Engineer: The target is an archaeal JAB domain-containing protein: MRLNEFIDSVNAAANKFFLRVEILAKTENAVKIRINLSGNIFLQFYYNQESNTSNYVLVGWNRRLYGRDSVGGRWHRHPADNPDEHDTSKDGKREVSPDEFLEEALHVLKAQWK

The starting design is an 86-residue minibinder: MDDDDDDDDDDYYDDGRTYTASEYFQMLIQELTELIKKILFFIRAANDDGTSDETLEFLFIQLIIRLMSVLSLLRAFIDALRRRRQ

The predicted pose of the binder on its target:
């Protein structure tokens, strides 16, 4: 995937839910993008087109609450109930779009209301 | 080697930092301002016939997220005031 295509996909996902996008860093081959949900909670999307590496995180109060990444060439999930765990099940290994990750993150946060 | 070397962003790591009561109060005011903006936007969206129920649900989730953040900051502010008195 080209870097600009990735940026466009994150922008489209954010616009769907009326959220602002902030580009934190951009190089020739990599980008780091943040979507703020509140003053303490944000989503962050990293993509490197050279290594084809993705890292998507939901951060709350300076801790990873949820995540999915493809470091090492395979996708895995950091589940909400144990974010330090590598979930390599079929669903944990599934590649997700920025739009899908944003929806998952909102559901993770909603589940914390119980 | 562990797959956890995917942590490319140092900005989100918690270093155990706490803030002063004044700092928490400023964060609280800013968060309240953003909550009010989201409420007004939600009301406009709810009055717009073109807004789908799915969109309204996600906007409502975002309102609740902001509200929970406000309550958390209020609690942190009160705790910081108690620390100053000790």
């Amino acid at each position: 995937m080209r870097l600009n295509e990735f940026i466009d996909s994150v922008n489209a996902a954010a616009n769907k839910f009326f959220l602002r996008v902030e580009i934190l860093a951009k190089t020739e081959n990599a980008v780091k993008i943040r979507i703020n949900l509140s003053g303490n909670i944000f989503l962050q999307f990293y993509y490197n087109q050279e290594s084809n590496t993705s890292n998507y995180v939901l951060v709350g109060w300076n801790r990873r609450l949820y995540g999915r990444d493809s470091v090492g060439g395979r996708w895995h999930r950091h589940p909400a109930d144990n974010p330090d765990e590598h979930d390599t099940s079929k669903d944990g290994k599934r590649e997700v779009s920025p739009d899908e990750f944003l929806e998952e993150a909102l559901h993770v946060l909603k589940a914390q209301w119980k | 080697m562990d797959d956890d070397d995917d942590d490319d962003d140092d900005d989100y790591y918690d270093d155990g930092r706490t803030y002063t009561a004044s700092e928490y109060f400023q964060m609280l005011i800013q968060e309240l301002t953003e909550l009010i903006k989201k409420i007004l936007f939600f009301i406009r969206a709810a009055n717009d016939d073109g807004t789908s129920d799915e969109t309204l649900e996600f906007l409502f989730i975002q309102l609740i997220i902001r509200l929970m953040s406000v309550l958390s900051l209020l609690r942190a502010f009160i705790d910081a005031l108690r620390r100053r008195r000790q």

Where do they meet?

Analyst: Two binder helices cover the target's hydrophobic F17, F18, L37, L106, L109 and W113 and its polar S38 to N40 stretch. The binder's acidic N-terminal loop reaches beyond them. All the structures and binding effects here are computed predictions, not measurements.

Engineer: In the binder, F41 rests on target F18, and L73 grazes target N40. Does F41L/L73F undermine what the start does well?

Analyst: No, it is predicted to build on it, and becomes the running best. L41 keeps the F18 contact, while F73 lies against target G39 and N40. The ring's extra coverage may help, though neither substitution is isolated.

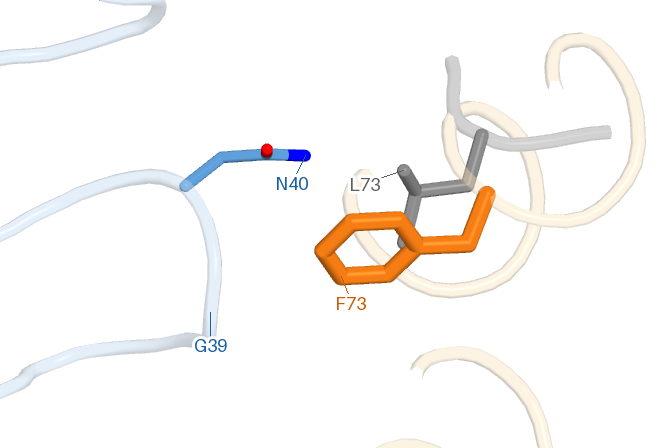
L73F beside target G39 and N40, with the old side chain gray, the new one orange and target residues blue. In every panel, a dashed line is a polar contact in that particular model; a bond that most other predictions lack is treated as absent in the text.

Engineer: Binder L41 touches target F18, and E54 sits near the like-charged target E103. How does L41I/E54D alter recognition?

Analyst: Predicted recognition is unchanged, so the running best stays. I41 still meets F18, and D54 has no stable contact. Withdrawing the acid brings no evident benefit in this pairing.

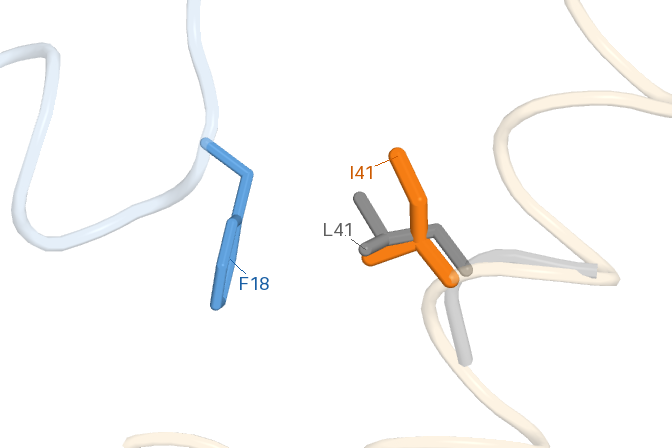
L41I beside target F18.

Engineer: Binder F58 nestles among target F17, E103, L106 and H107, while R66 touches target S38 and hydrogen-bonds to the L37 backbone. Is F58N/R66Y an improvement?

Analyst: No, a large predicted regression, with no reliable placement of the binder. Trading a well-packed ring for a small amide is a plausible cause, but R66Y may contribute.

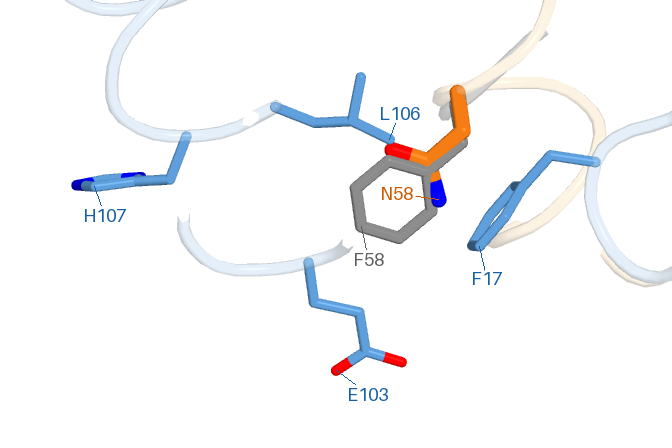
F58N among target F17, E103, L106 and H107.

Engineer: Binder D4 brushes target V71, and Y13 skims target N62, R63 and R64. Is the D4L/Y13L mutant a worse binder than the running best?

Analyst: No, it is expected to bind about the same, and is set aside. L13 meets R63, while L4 finds no lasting partner, suggesting that both positions are peripheral.

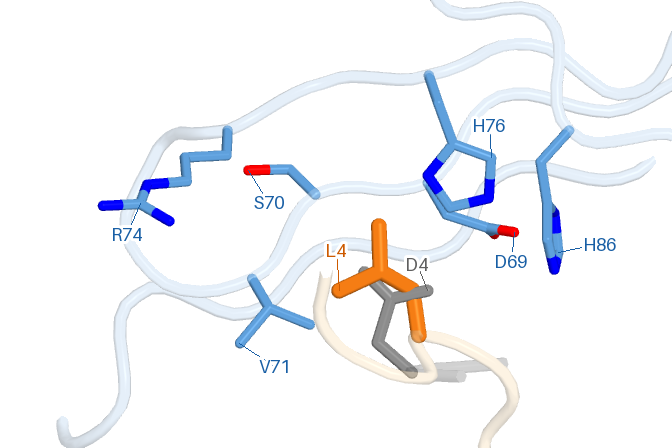
D4L near target D69, S70 and V71.

Engineer: Binder E31 hydrogen-bonds to the backbone of target G39. Is complex formation favoured or disfavoured by E31H?

Analyst: Strongly disfavoured in the prediction, with no convincing bound arrangement. Histidine probably cannot reproduce the reach and geometry with which glutamate accepts that bond.

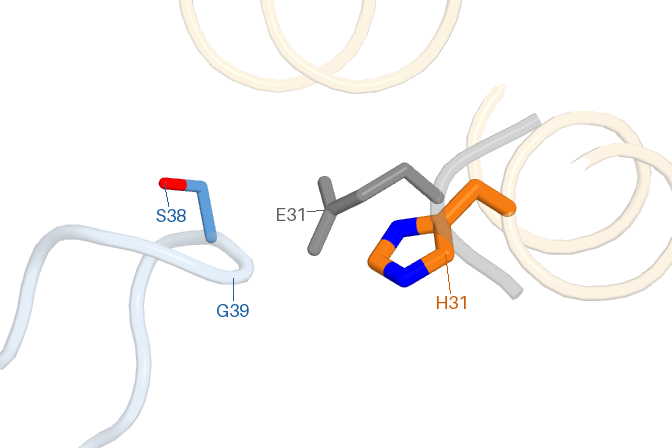
E31H beside target S38 and G39.

Engineer: Binder K38 hydrogen-bonds to the backbone of target F18. Does K38L undermine the running best?

Analyst: Yes, it weakens predicted binding. L38 holds no steady contact, and binder I65 loses target L37. Leucine's side chain cannot donate a hydrogen bond, which likely explains the cost.

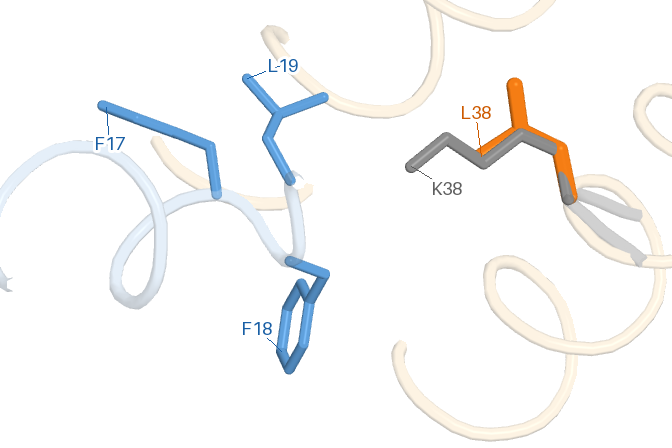
K38L beside target F17, F18 and L19.

Engineer: Binder D5 lies against the like-charged target D69 and hydrogen-bonds to target H78, while E54 still faces target E103. How does D5L/E54K alter recognition?

Analyst: Modelled recognition improves, and both substitutions carry forward. The pose shifts: L5 settles among target A25, T27, A30, V31, K32 and Y46, with a backbone hydrogen bond to Y46. K54 forms a salt bridge with E103, despite nearby target K16. Both replace acid-to-acid repulsion with more suitable contacts, so either could be responsible.

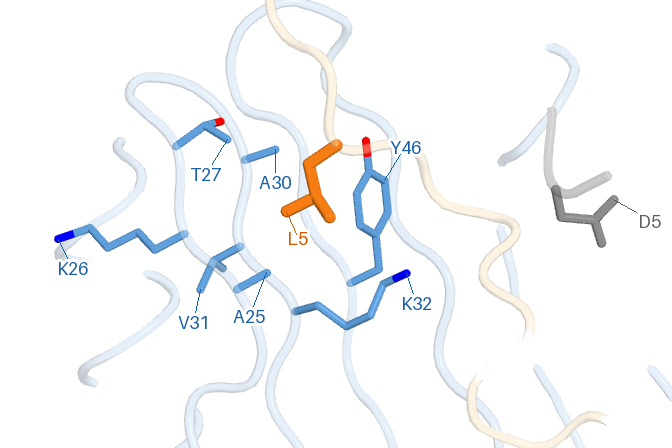
D5L near target A25, A30, K32 and Y46, with the old binder laid onto the new pose.

Engineer: Binder D6 makes a backbone hydrogen bond to target K32. Does D6L improve binding?

Analyst: No, predicted binding is neither better nor worse, so D6 stays. L6 only grazes target K32 and Y46, and binder L5 loses some packing. A neighbouring leucine apparently has little to add.

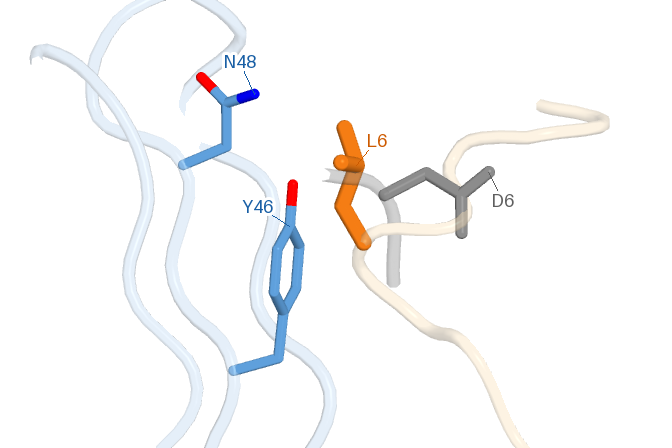
D6L near target Y46 and N48.

Engineer: Binder S69 hydrogen-bonds to target N40. Is the binder worse after S69T?

Analyst: No, it is predicted to bind better, and becomes the running best. T69 hydrogen-bonds to target S38 and N40 and packs along that stretch. Binder M68 gains target W61 and W113, though R66 loses its backbone bond. Threonine probably suits the site by keeping the hydroxyl while adding a methyl for packing.

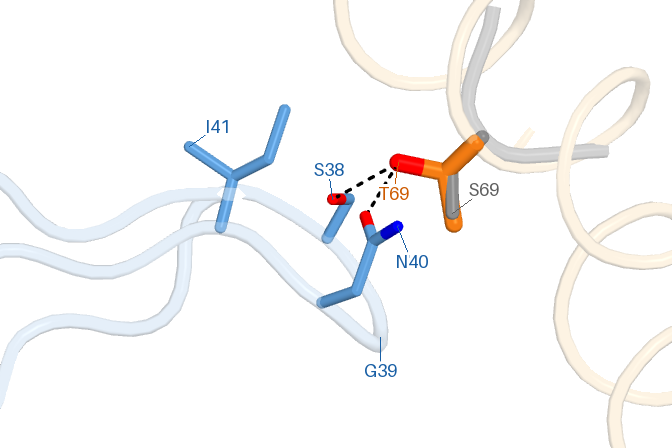
S69T beside target S38, G39, N40 and I41.

Engineer: Binder D3 just reaches target T27. Does D3F favour or disfavour complex formation?

Analyst: Neither, by the prediction, and it is not kept. F3 makes no persistent contact, so the ring presumably buries little surface.

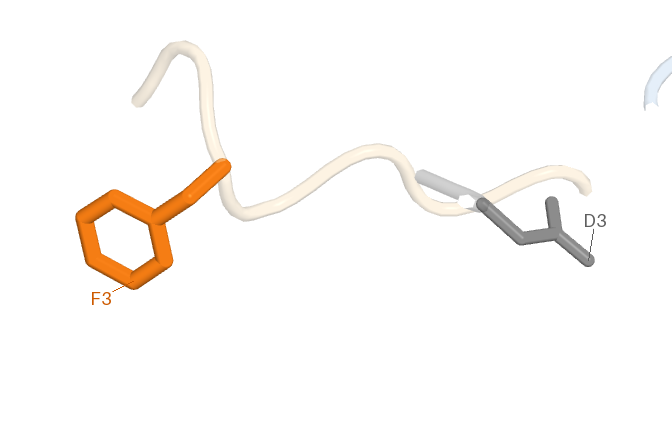
D3F, with the old binder laid onto the new pose and no target residue close enough to draw.

Engineer: That leaves D3 grazing target T27, while binder Y12 lies on target F42, V57 and V59. Does D3W/Y12V undermine the running best?

Analyst: No, its predicted binding keeps pace, and the running best stands. W3 covers target A25, K26, T27 and K32, while V12 keeps F42 and V59 but loses V57. The effects may cancel, or both may be small.

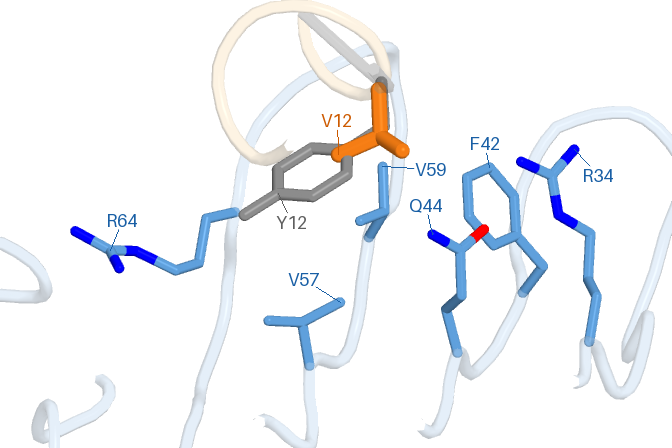
Y12V near target R34, F42, V57 and V59.

Engineer: Binder Y12 has those same partners, and E31 touches target S38 while bonding to the G39 backbone. How does Y12V/E31N alter recognition?

Analyst: Predicted recognition worsens sharply, leaving no trustworthy pose. Since Y12V is tolerated alongside D3W, suspicion falls on E31N, although it is not isolated. Like histidine, asparagine lacks glutamate's long-reaching carboxylate.

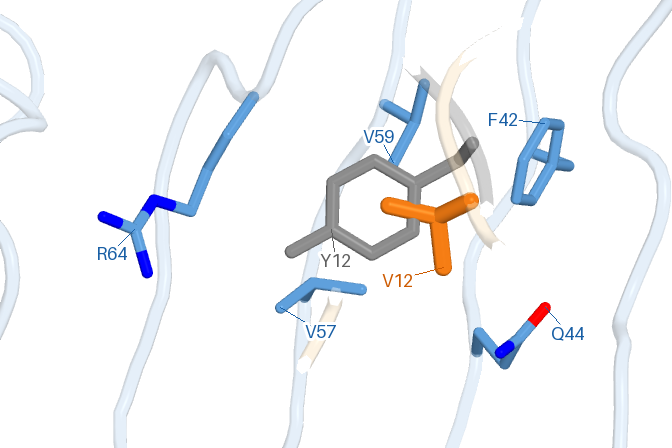
Y12V near target F42, Q44, V57 and V59.

Engineer: Binder Y13 lightly touches target N62 and R64. Is the Y13W mutant an improvement?

Analyst: No, computed binding is about level, so Y13 stays. W13 lies against target V59, N62 and R63, and the contacts do not explain why that added packing earns nothing.

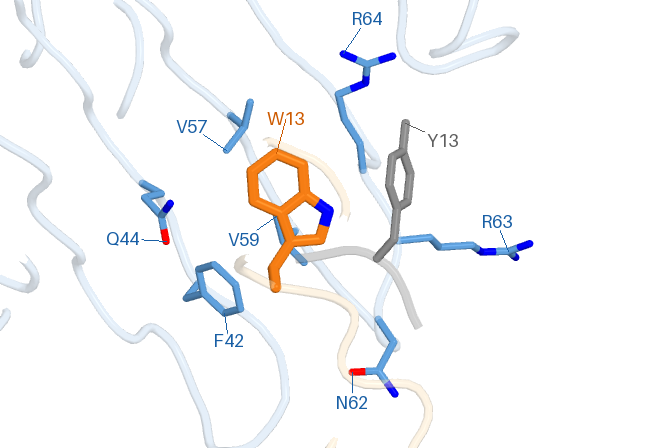
Y13W near target V59, N62 and R63, with the old binder laid onto the new pose.

Engineer: Binder Q62 hydrogen-bonds to the target's F17 backbone and touches its L19, while R66 rests on target S38. Is the binder worse after Q62M/R66Y?

Analyst: Yes, it is predicted to bind far worse. M62 touches target L19 and L37 but lacks the F17 bond, while Y66 keeps S38 and bonds to the L37 backbone. Binder E31 and F58 each lose some packing. Losing glutamine's amide may be costly, but R66Y also appears in the poor F58N mutant, so the blame is unresolved.

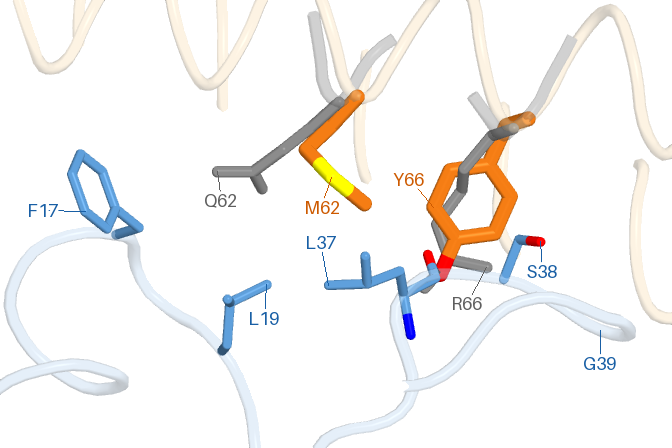
Q62M/R66Y beside target F17, L19, L37 and S38.

Engineer: With binder D3 skimming target T27 and R66 on target S38, is complex formation favoured or disfavoured by D3F/R66H?

Analyst: Neither; predicted formation is unaffected, and the pair is dropped. F3 now reaches target A25, T27, K32 and Y46, and H66 keeps S38 while bonding to the target's L37 backbone. Arginine itself seems dispensable here.

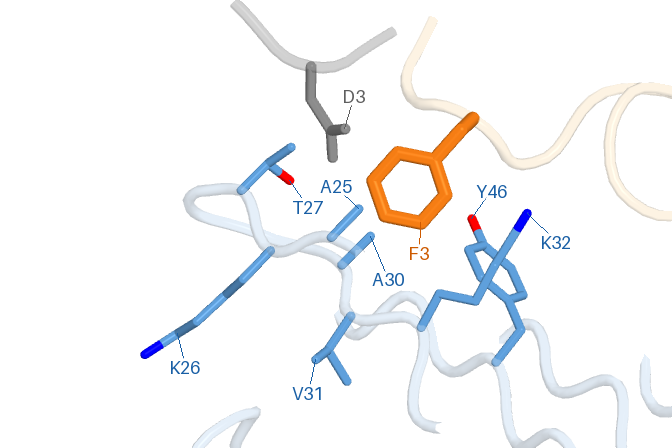
D3F near target A25, T27, K32 and Y46, with the old binder laid onto the new pose.

Engineer: Binder I65 sits among target L37, I41 and L109. Does I65V undermine that fit?

Analyst: No, it is predicted to build on it, giving a new running best. V65 keeps the same partners, while target W113 gains binder L67 and loses binder I61. A smaller hydrophobic side chain may let the helix seat more comfortably.

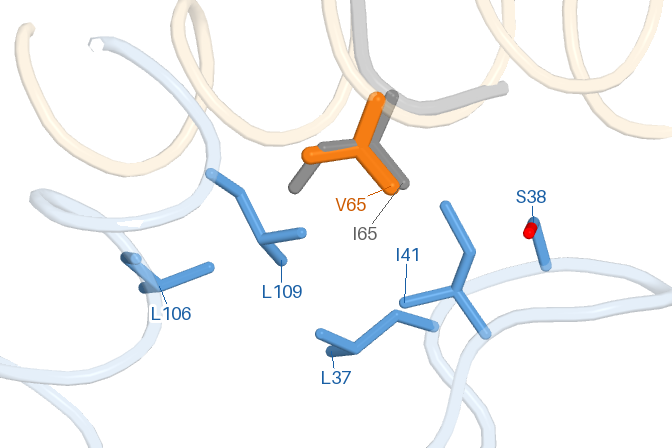
I65V among target L37, I41 and L109.

Engineer: Binder D7 leans on target Y46, and V65 occupies that hydrophobic patch. How does D7L/V65E alter recognition?

Analyst: Modelled recognition worsens greatly. L7 touches target Y46 and N55. E65 hydrogen-bonds to target W113 but loses target L37, and binder K38 loses its backbone bond. Burying a charge is the likeliest problem, though D7L cannot be cleared.

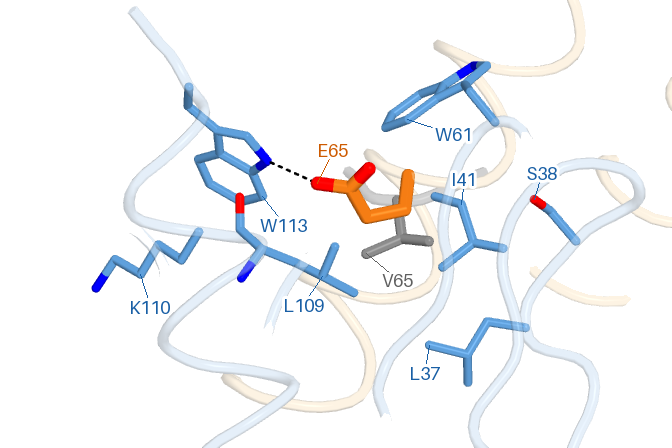
V65E among target L37, I41, L109 and W113.

Engineer: Binder L5 contacts target A25, A30, V31, K32 and Y46, and K38 bonds to the target's F18 backbone. Does L5I/K38F represent an improvement?

Analyst: No, a large predicted regression. I5 preserves leucine's contacts, whereas F38 has no stable partner. Together with K38L, this points to the missing lysine hydrogen bond, although L5I may share the cost.

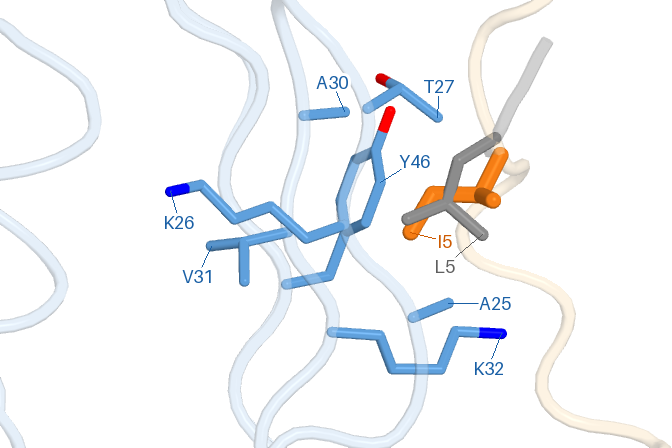
L5I among target A25, A30, V31, K32 and Y46.

Engineer: Which design is best overall?

Analyst: The one carrying D5L/F41L/E54K/I65V/S69T/L73F, which has a confidently modelled interface and is predicted to bind far better than the start: MDDDLDDDDDDYYDDGRTYTASEYFQMLIQELTELIKKILLFIRAANDDGTSDKTLEFLFIQLIVRLMTVLSFLRAFIDALRRRRQ

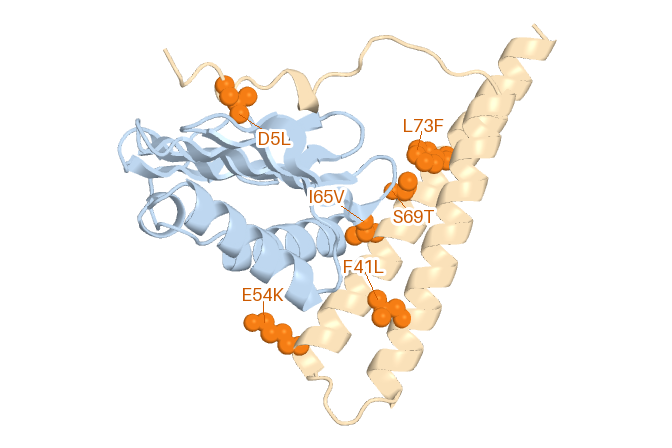
The whole final complex, with the target pale blue, the binder pale orange and side chains that differ from the start as orange spheres.

Engineer: What does this target want from a binder?

Analyst: The predictions favour a hydrophobic helical face edged by well-placed hydrogen bonds. On the binder, aromatic F58 covers target F17 and L106, L41 and L59 meet target F18, and compact V65 fits against target L37, I41 and L109. Binder I64, L67, M68 and L71 gather around target W113.

They also favour side chains that pair with the target's backbone: glutamate at binder position 31, lysine at 38 and, less certainly, glutamine at 62. Threonine at 69 suits target S38 and N40. Leucine at 5 against target Y46, lysine at 54 opposite target E103 and phenylalanine at 73 belong to favoured pairs, so their individual worth is uncertain.

The predictions argue against removing those backbone bonds, and probably against a charge at 65 or a small polar residue at 58. Extra hydrophobic bulk at binder loop positions 3, 4, 6 and 13 brings no expected gain, even where it adds contacts.